# Antibody mutations against a helix-turn-helix regulator

The target is a helix-turn-helix transcriptional regulator from Actinomycetes: MEQPDRTDPGLAAVLHALGDPVRLDLVRRMAGNGECTCSPDGLGVPRSTLSNHWRILREAGITRTRRDGKARLMTLRRADLDTRFPGLLAAVLAENGRRTH

The starting antibody Fv, with heavy (HC) and light (LC) chains each numbered sequentially: VH: EVQLVESGGGLVQPGGSLRLSCAASGFTFSDYGMNWVRQAPGKGLEWVGQIRNEDFSYTTHYAESVKGRFTISRDDSKNSLYLQMNSLKTEDTAVYYCARLNWMSPHSGYWGQGTTVTVSS VL: DIVMTQTPLSLSVTPGQPASISCKSSQSLRDSLIFIALNWVLQKPGQSPQRLIYEASNRSSGVPDRFSGSGSGTDFTLKISRVEAEDVGVYYCMQGVGNITFGQGTKLEIK

A model of the two together, with the target as the first chain:
């Protein structure tokens, strides 16, 4: 019943999605690593909570998901974010610039 | 296919300088932080340092043993990583690897074949 | 820097038998609530290093399922359920919480 969304979410939706320490950490890691799996081992976070974080990032247009065999891989929509919101991603990443990966 | 190819190794006297290069292909180089790792003869692996991509303003980090003497740089338009080594010591004798270290993906981390640096009188 | 301590430093195994390598860190490798910054790397004789395990327990693409990683916090283990001749080399654990550091390496040989 809902109409297909033909546009990516706006700035407010993106800022809302980035307003969580776990999601910020996911974004920073993808920016430095190119991609990330959906189900990292050794979790201190319930599986349903982790899945929700990935969903929030995906629906905000920050990440995209692809299949690679049995694995699901998340990548950052960096070029799109940089085009639509110049300087936003760089500012987000600069705040925590001490991570080595 | 991801490839990393180091070059520029050689023999140099203590106190000298040397510049290593790493040519990258098979992936979007500008999306990744890059690392130098070295291995002295008969010894284990030692991280030298890293340079992050443009999203992190190309910030660099160095192992304490090389800080102030080594400088890592990159040229994203040439898909190239560099290591400028100054004030070389005999302890810097090693095979130097260029590496894209993947922490969160089933795709393997990628290492070059290495280039040998020998610091000797 | 975080110190990574491997035991044993040398291991001689009959083909078909299991092998186990321990890696202990001087502080927790939990980088966040989600991530464990611990990889296992193998360097075969005359070759460049290659990653086997990422985030403590996830196999890299193409790594046989006889390799498994486990552990959390400061204690990590790499197991090979049945050692084969191609498994010969030096195994390193590697952490990425801060400046990257490696264990001393464990040399695996066939006897």
């Amino acid at each position: 019943m809902e109409q297909p969304d033909r546009t990516d979410p706006g700035l407010a939706a993106v800022l809302h999605a980035l307003g969580d320490p776990v999601r910020l950490d996911l974004v920073r890691r993808m920016a430095g690593n190119g991609e990330c799996t959906c189900s990292p081992d050794g979790l201190g976070v319930p599986r349903s909570t982790l899945s929700n974080h990935w969903r929030i990032l995906r629906e905000a247009g920050i990440t995209r998901t692809r299949r690679d065999g049995k694995a699901r891989l998340m990548t950052l929509r960096r070029a799109d974010l940089d085009t639509r919101f110049p300087g936003l991603l760089a500012a987000v990443l600069a705040e925590n610039g001490r991570r080595t990966h | 296919e991801v490839q990393l190819v180091e070059s520029g190794g050689g023999l140099v006297q203590p106190g000298g300088s040397l510049r290593l290069s790493c040519a990258a292909s098979g992936f979007t180089f500008s999306d990744y932080g890059m690392n130098w790792v070295r291995q002295a003869p008969g010894k284990g692996l030692e991280w030298v340092g890293q340079i992050r991509n443009e999203d992190f303003s190309y910030t660099t980090h160095y192992a304490e043993s090389v800080k102030g003497r080594f400088t890592i740089s990159r040229d994203d338009s040439k898909n190239s990583l560099y290591l400028q080594m100054n004030s070389l010591k005999t302890e810097d004798t090693a095979v130097y690897y260029c590496a894209r270290l993947n922490w969160m993906s089933p795709h393997s981390g990628y290492w070059g074949q290495g280039t040998t640096v020998t610091v000797s009188s | 820097d975080i110190v990574m301590t491997q035991t044993p430093l040398s291991l001689s195994v009959t083909p078909g038998q299991p092998a186990s390598i321990s890696c202990k860190s001087s502080q927790s490798l939990r980088d966040s609530l989600i991530f464990i910054a611990l990889n296992w790397v193998l360097q075969k004789p005359g070759q460049s290093p290659q990653r086997l395990i990422y985030e403590a327990s996830n196999r890299s693409s193409g790594v046989p399922d006889r390799f498994s990683g486990s552990g959390s916090g400061t204690d990590f283990t790499l197991k090979i359920s049945r050692v084969e001749a191609e498994d010969v080399g030096v195994y390193y654990c590697m952490q990425g919480v801060g400046n990257i550091t490696f264990g001393q390496g464990t040399k695996l040989e066939i006897k």

All structures here are computer models, and every effect on binding is predicted from them, not measured.

## Design 1: HC F56Y

What does adding a hydroxyl to this CDR-H2 ring do?

Result: Predicted binding is stronger. HC Phe56 rests against target Arg28, Ala31, Gly32 and Leu93. Tyrosine stays against Ala31 and Leu93 and hydrogen-bonds to the Arg28 backbone. That bond plausibly anchors the ring, though contacts also shift elsewhere. This becomes the current lead.

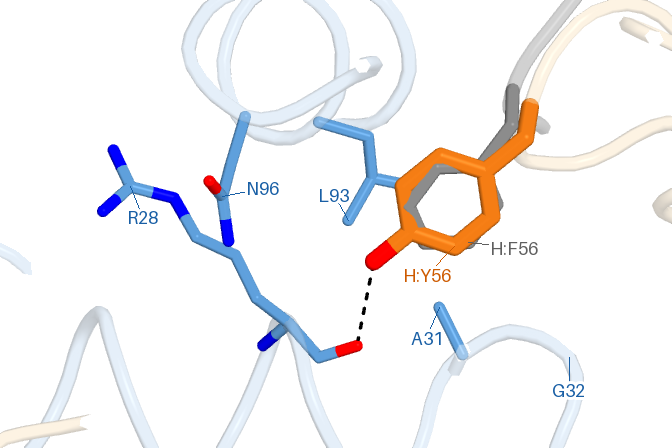
HC F56Y near target Arg28, Ala31 and Leu93, with the old side chain gray, the new one orange and target residues blue. Throughout, dashed lines are the polar contacts of just the one model drawn; the discussion ignores those that don't recur across predictions.

## Design 2: LC R30Y

Can tyrosine replace an arginine in CDR-L1?

Result: Predicted binding is far weaker. LC Arg30 only grazes target Leu43 and Gly44, and the mutant cannot be placed reliably on the target, so contacts leave the loss unexplained.

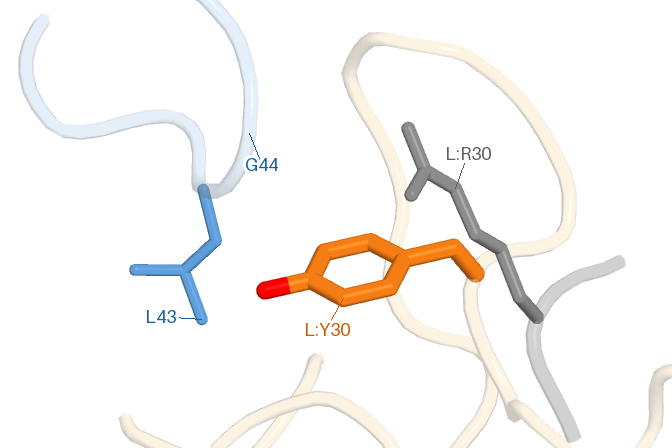
LC R30Y beside target Leu43 and Gly44.

## Design 3: HC W103T and M104Y

What if neighboring CDR-H3 residues become threonine and tyrosine?

Result: The pair greatly weakens predicted binding. In the current lead, HC Trp103 lies against target His101, while HC Met104 touches target Arg29 and Cys36 and bonds backbone to backbone with Thr37. The mutant has no dependable bound structure. A rigid ring may not fit where flexible methionine does, but neither mutation is tested alone.

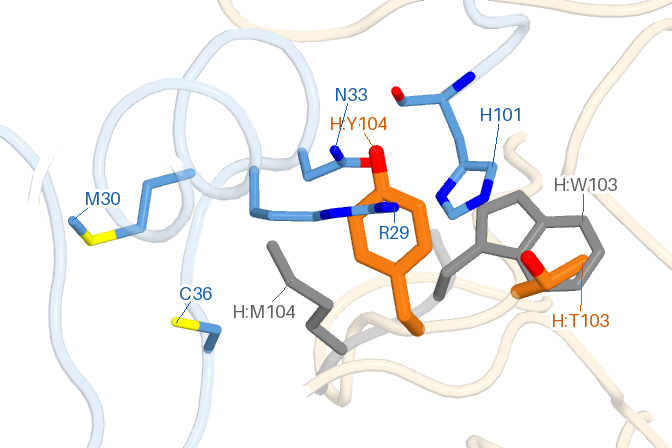
HC W103T and M104Y overlaid on the earlier design's pose, with target Arg29, Cys36 and His101.

## Design 4: HC D55A

What happens when a salt-bridging aspartate shrinks to alanine?

Result: Binding is predicted to be stronger. HC Asp55 pairs with target Arg78 and touches Ala31 and Leu93, whereas alanine keeps only Ala31. Nearby, HC Asn53 regains a hydrogen bond to the target Ala31 backbone, and HC Tyr56 meets target Gly32. Better seating of CDR-H2 may outweigh the lost charge pair. The mutation is carried forward.

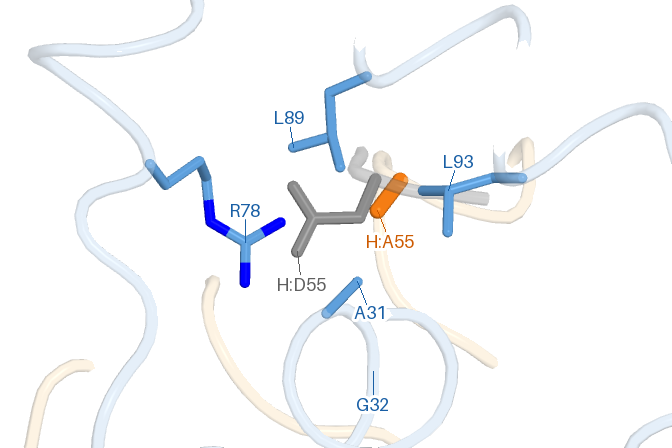
HC D55A with target Ala31, Arg78 and Leu93.

## Design 5: HC D31H and G33Q

How does CDR-H1 fare with larger polar side chains?

Result: Predicted binding strengthens. HC Asp31 only skims the target in the current lead, but histidine leans on target Arg78 and makes a main-chain hydrogen bond with Gly34. HC Gln33 keeps glycine's backbone bond to target Gly32, packs against that residue and bonds to the backbone of target Thr100. Either mutation could be responsible, and both join the current lead.

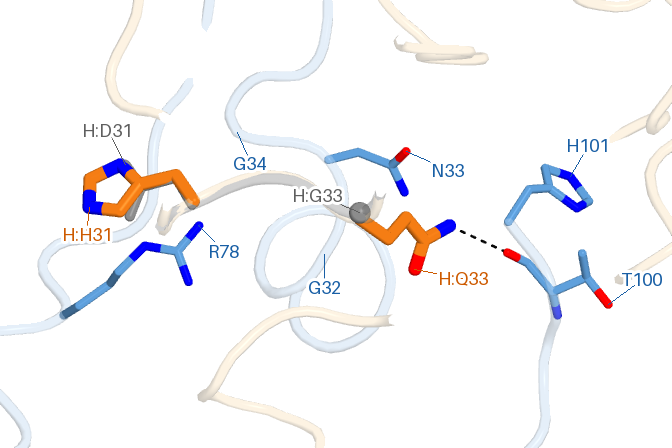
HC D31H and G33Q among target Gly32, Gly34, Arg78 and Thr100.

## Design 6: HC W103Q and S108G

What follows from trading tryptophan for glutamine and serine for glycine in CDR-H3?

Result: Predicted binding is stronger, and both mutations are kept. HC Gln103 gives up tryptophan's contact with target His101 and merely brushes target Asn33, while HC Asn102 takes over against that histidine. HC position 108 has no lasting contact before or after, and some contacts disappear elsewhere, so the interface does not readily explain the gain.

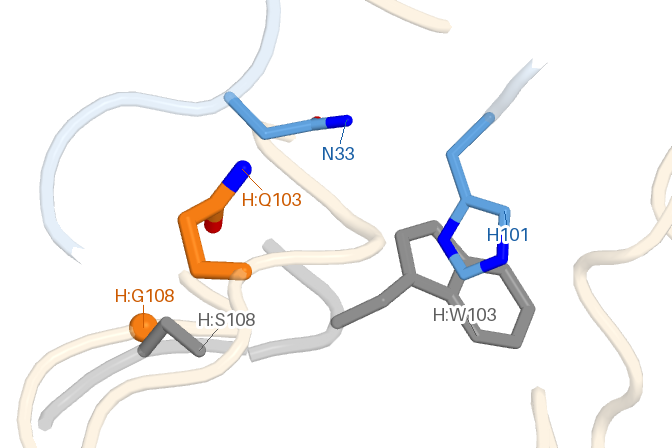
HC W103Q and S108G with target Asn33 and His101.

## Design 7: LC S57F

Does it matter if a CDR-L2 serine becomes aromatic?

Result: Predicted binding is about the same. LC Ser57 hydrogen-bonds to the backbone of target Asp41, whereas phenylalanine lies against Asp41 and Gly42. The exchange appears even, and the current lead stays.

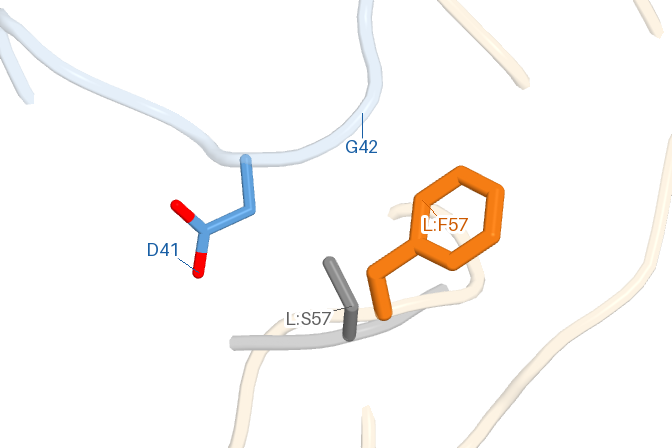
LC S57F beside target Asp41 and Gly42.

## Design 8: LC L33Y

How does tyrosine compare with leucine in CDR-L1?

Result: There is little change in predicted binding. Both side chains cover target Pro21 and Val22, a nonpolar patch that leucine seems to serve adequately. Leucine is retained.

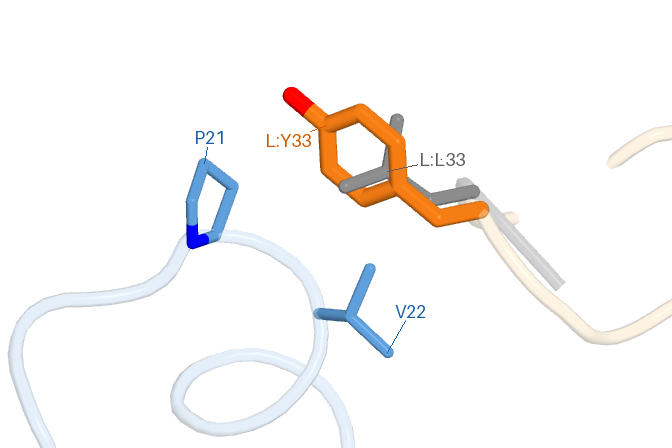
LC L33Y with target Pro21 and Val22.

## Design 9: HC N102T and LC I34V

What do threonine in CDR-H3 and valine in CDR-L1 do together?

Result: Predicted binding holds roughly steady. HC Thr102 swaps asparagine's contact with target His101 for a hydrogen bond to target Asn33. LC Val34, like isoleucine, touches target Val22, but meets Leu50 in place of Val45, so its surroundings remain hydrophobic. Neither mutation is kept.

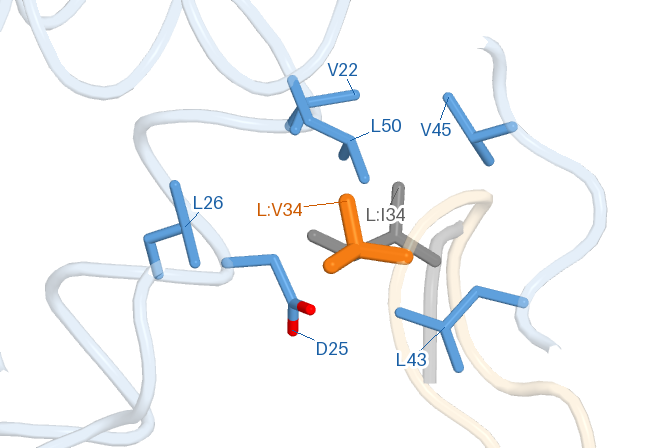
LC I34V among target Val22, Val45 and Leu50.

## Design 10: LC S32Y

What if a small CDR-L1 serine grows into tyrosine?

Result: Predicted binding is essentially unchanged. LC Ser32 touches and hydrogen-bonds to target Asp25. Tyrosine preserves the contact without the bond, suggesting there is room for bulk here. The current lead stands.

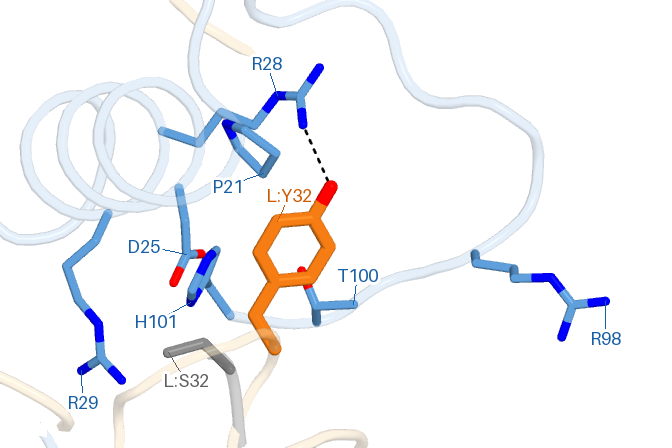
LC S32Y near target Asp25, Arg28 and Arg29.

## Design 11: LC S32D

And if the same serine becomes aspartate?

Result: Predicted binding is weaker, so serine stays. LC Asp32 loses the hold on target Asp25 and finds no stable partner. Since tyrosine also drops the hydrogen bond at no evident cost, repulsion between the negative charges is the likelier cause.

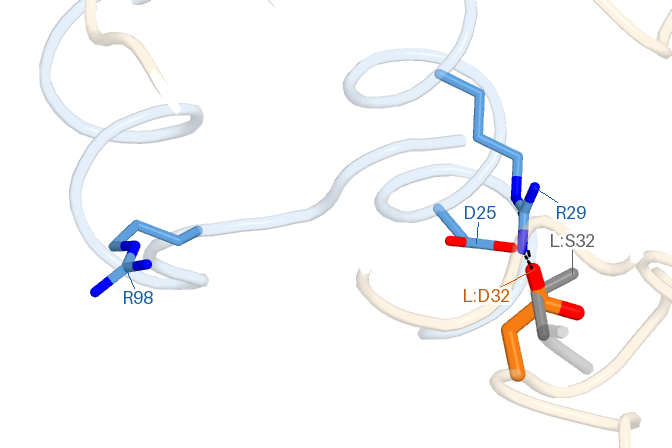
LC S32D with target Asp25, Arg29 and Arg98.

## Design 12: HC N102T and LC I36L

How does the CDR-H3 threonine behave alongside a leucine in CDR-L1?

Result: The pair leaves predicted binding about where it is. HC Thr102 again exchanges target His101 for a bond to Asn33, and LC position 36 only grazes target Gly42 with either side chain. Neither mutation is adopted.

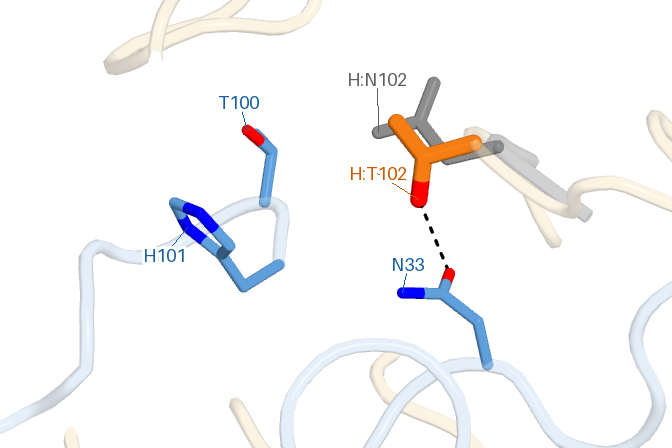
HC N102T near target Asn33, Thr100 and His101.

## Design 13: LC S32G

What does removing this serine's side chain do?

Result: Predicted binding hardly moves, and the current lead remains. Glycine loses the bond to target Asp25 and only brushes Asp25 and His101. This supports the inference that aspartate's penalty comes from its charge.

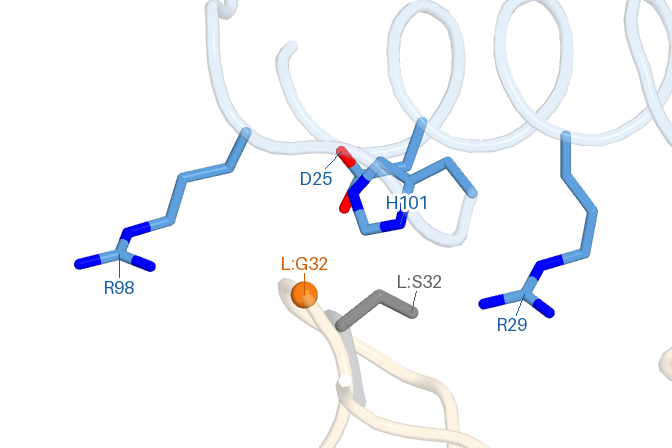
LC S32G with target Asp25 and His101.

## Design 14: HC H107K

What comes of placing lysine opposite a target aspartate?

Result: Predicted binding is similar, and histidine stays. HC His107 already hydrogen-bonds to target Asp68, and lysine makes this a salt bridge. Meanwhile, HC Met104 loses its packing with target Arg29, as does HC Ser105 with target Glu35, perhaps offsetting any benefit.

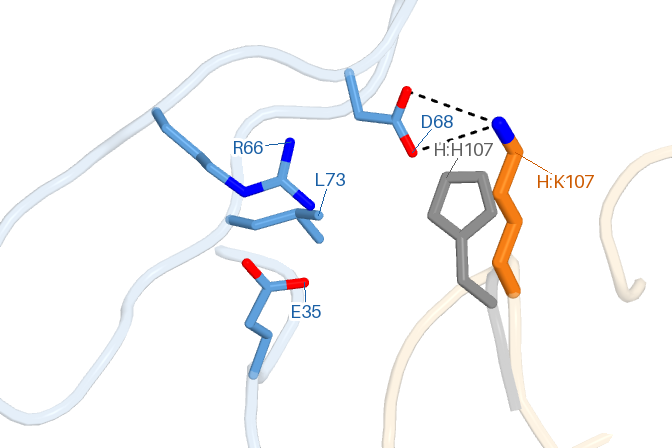
HC H107K near target Glu35, Arg66 and Asp68.

## Design 15: LC L33M

Does a flexible methionine differ from branched leucine here?

Result: Predicted binding is about level. Methionine covers target Pro21 and Val22 just as leucine does, consistent with their shared nonpolar character. It is not carried forward.

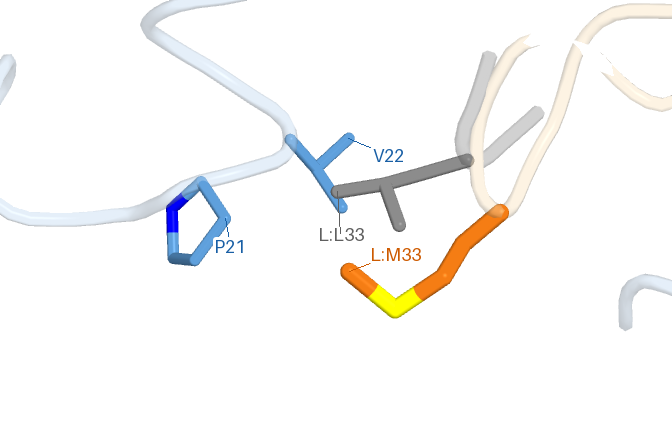
LC L33M beside target Pro21 and Val22.

## Design 16: LC L33F and N58Q

What about phenylalanine there, with a longer amide in CDR-L2?

Result: No clear difference emerges in predicted binding, and neither mutation is kept. LC Phe33 occupies leucine's place on target Pro21 and Val22. LC Gln58 retains asparagine's bond to the target Asp41 backbone but no longer touches Pro40.

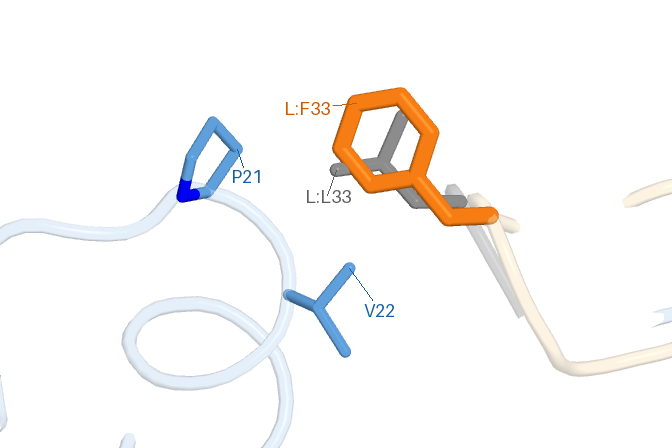
LC L33F with target Pro21 and Val22.

## The overall best design

Design 6 is best, with far stronger predicted binding than the start and a confidently modelled interface. It carries HC D31H, G33Q, D55A, F56Y, W103Q and S108G, with the LC unchanged.

Its sequence is: VH: EVQLVESGGGLVQPGGSLRLSCAASGFTFSHYQMNWVRQAPGKGLEWVGQIRNEAYSYTTHYAESVKGRFTISRDDSKNSLYLQMNSLKTEDTAVYYCARLNQMSPHGGYWGQGTTVTVSS VL: DIVMTQTPLSLSVTPGQPASISCKSSQSLRDSLIFIALNWVLQKPGQSPQRLIYEASNRSSGVPDRFSGSGSGTDFTLKISRVEAEDVGVYYCMQGVGNITFGQGTKLEIK

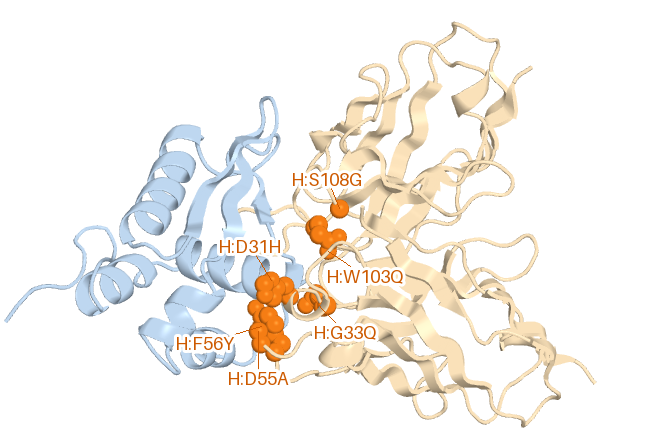
The whole final complex, with the target pale blue, the binder pale orange and side chains that differ from the start as orange spheres.

## What this target wants from a binder

The predictions favor heavy-chain loops that hydrogen-bond to the target backbone between Arg28 and Thr37. HC Tyr56 supplies both a ring and a hydroxyl, alanine is preferred to aspartate at HC 55, and polar HC His31 and Gln33 are favored as a pair. In CDR-H3, Gln103 and Gly108 are favored together, while flexible Met104 lies against target Arg29 and Cys36. Polar HC Ser105 and His107 meet acidic target Glu35 and Asp68, with lysine an equal alternative to the histidine.

The modelled light chain sets hydrophobic residues at positions 33 to 35 against target Pro21, Val22, Leu26 and Val45, and LC Asp31 pairs with target Arg29. Leucine, methionine and aromatic rings serve about equally at LC 33, and LC 32 accepts serine, glycine or tyrosine.

The predictions argue against aspartate at LC 32, tyrosine in place of LC Arg30, and HC W103T combined with M104Y.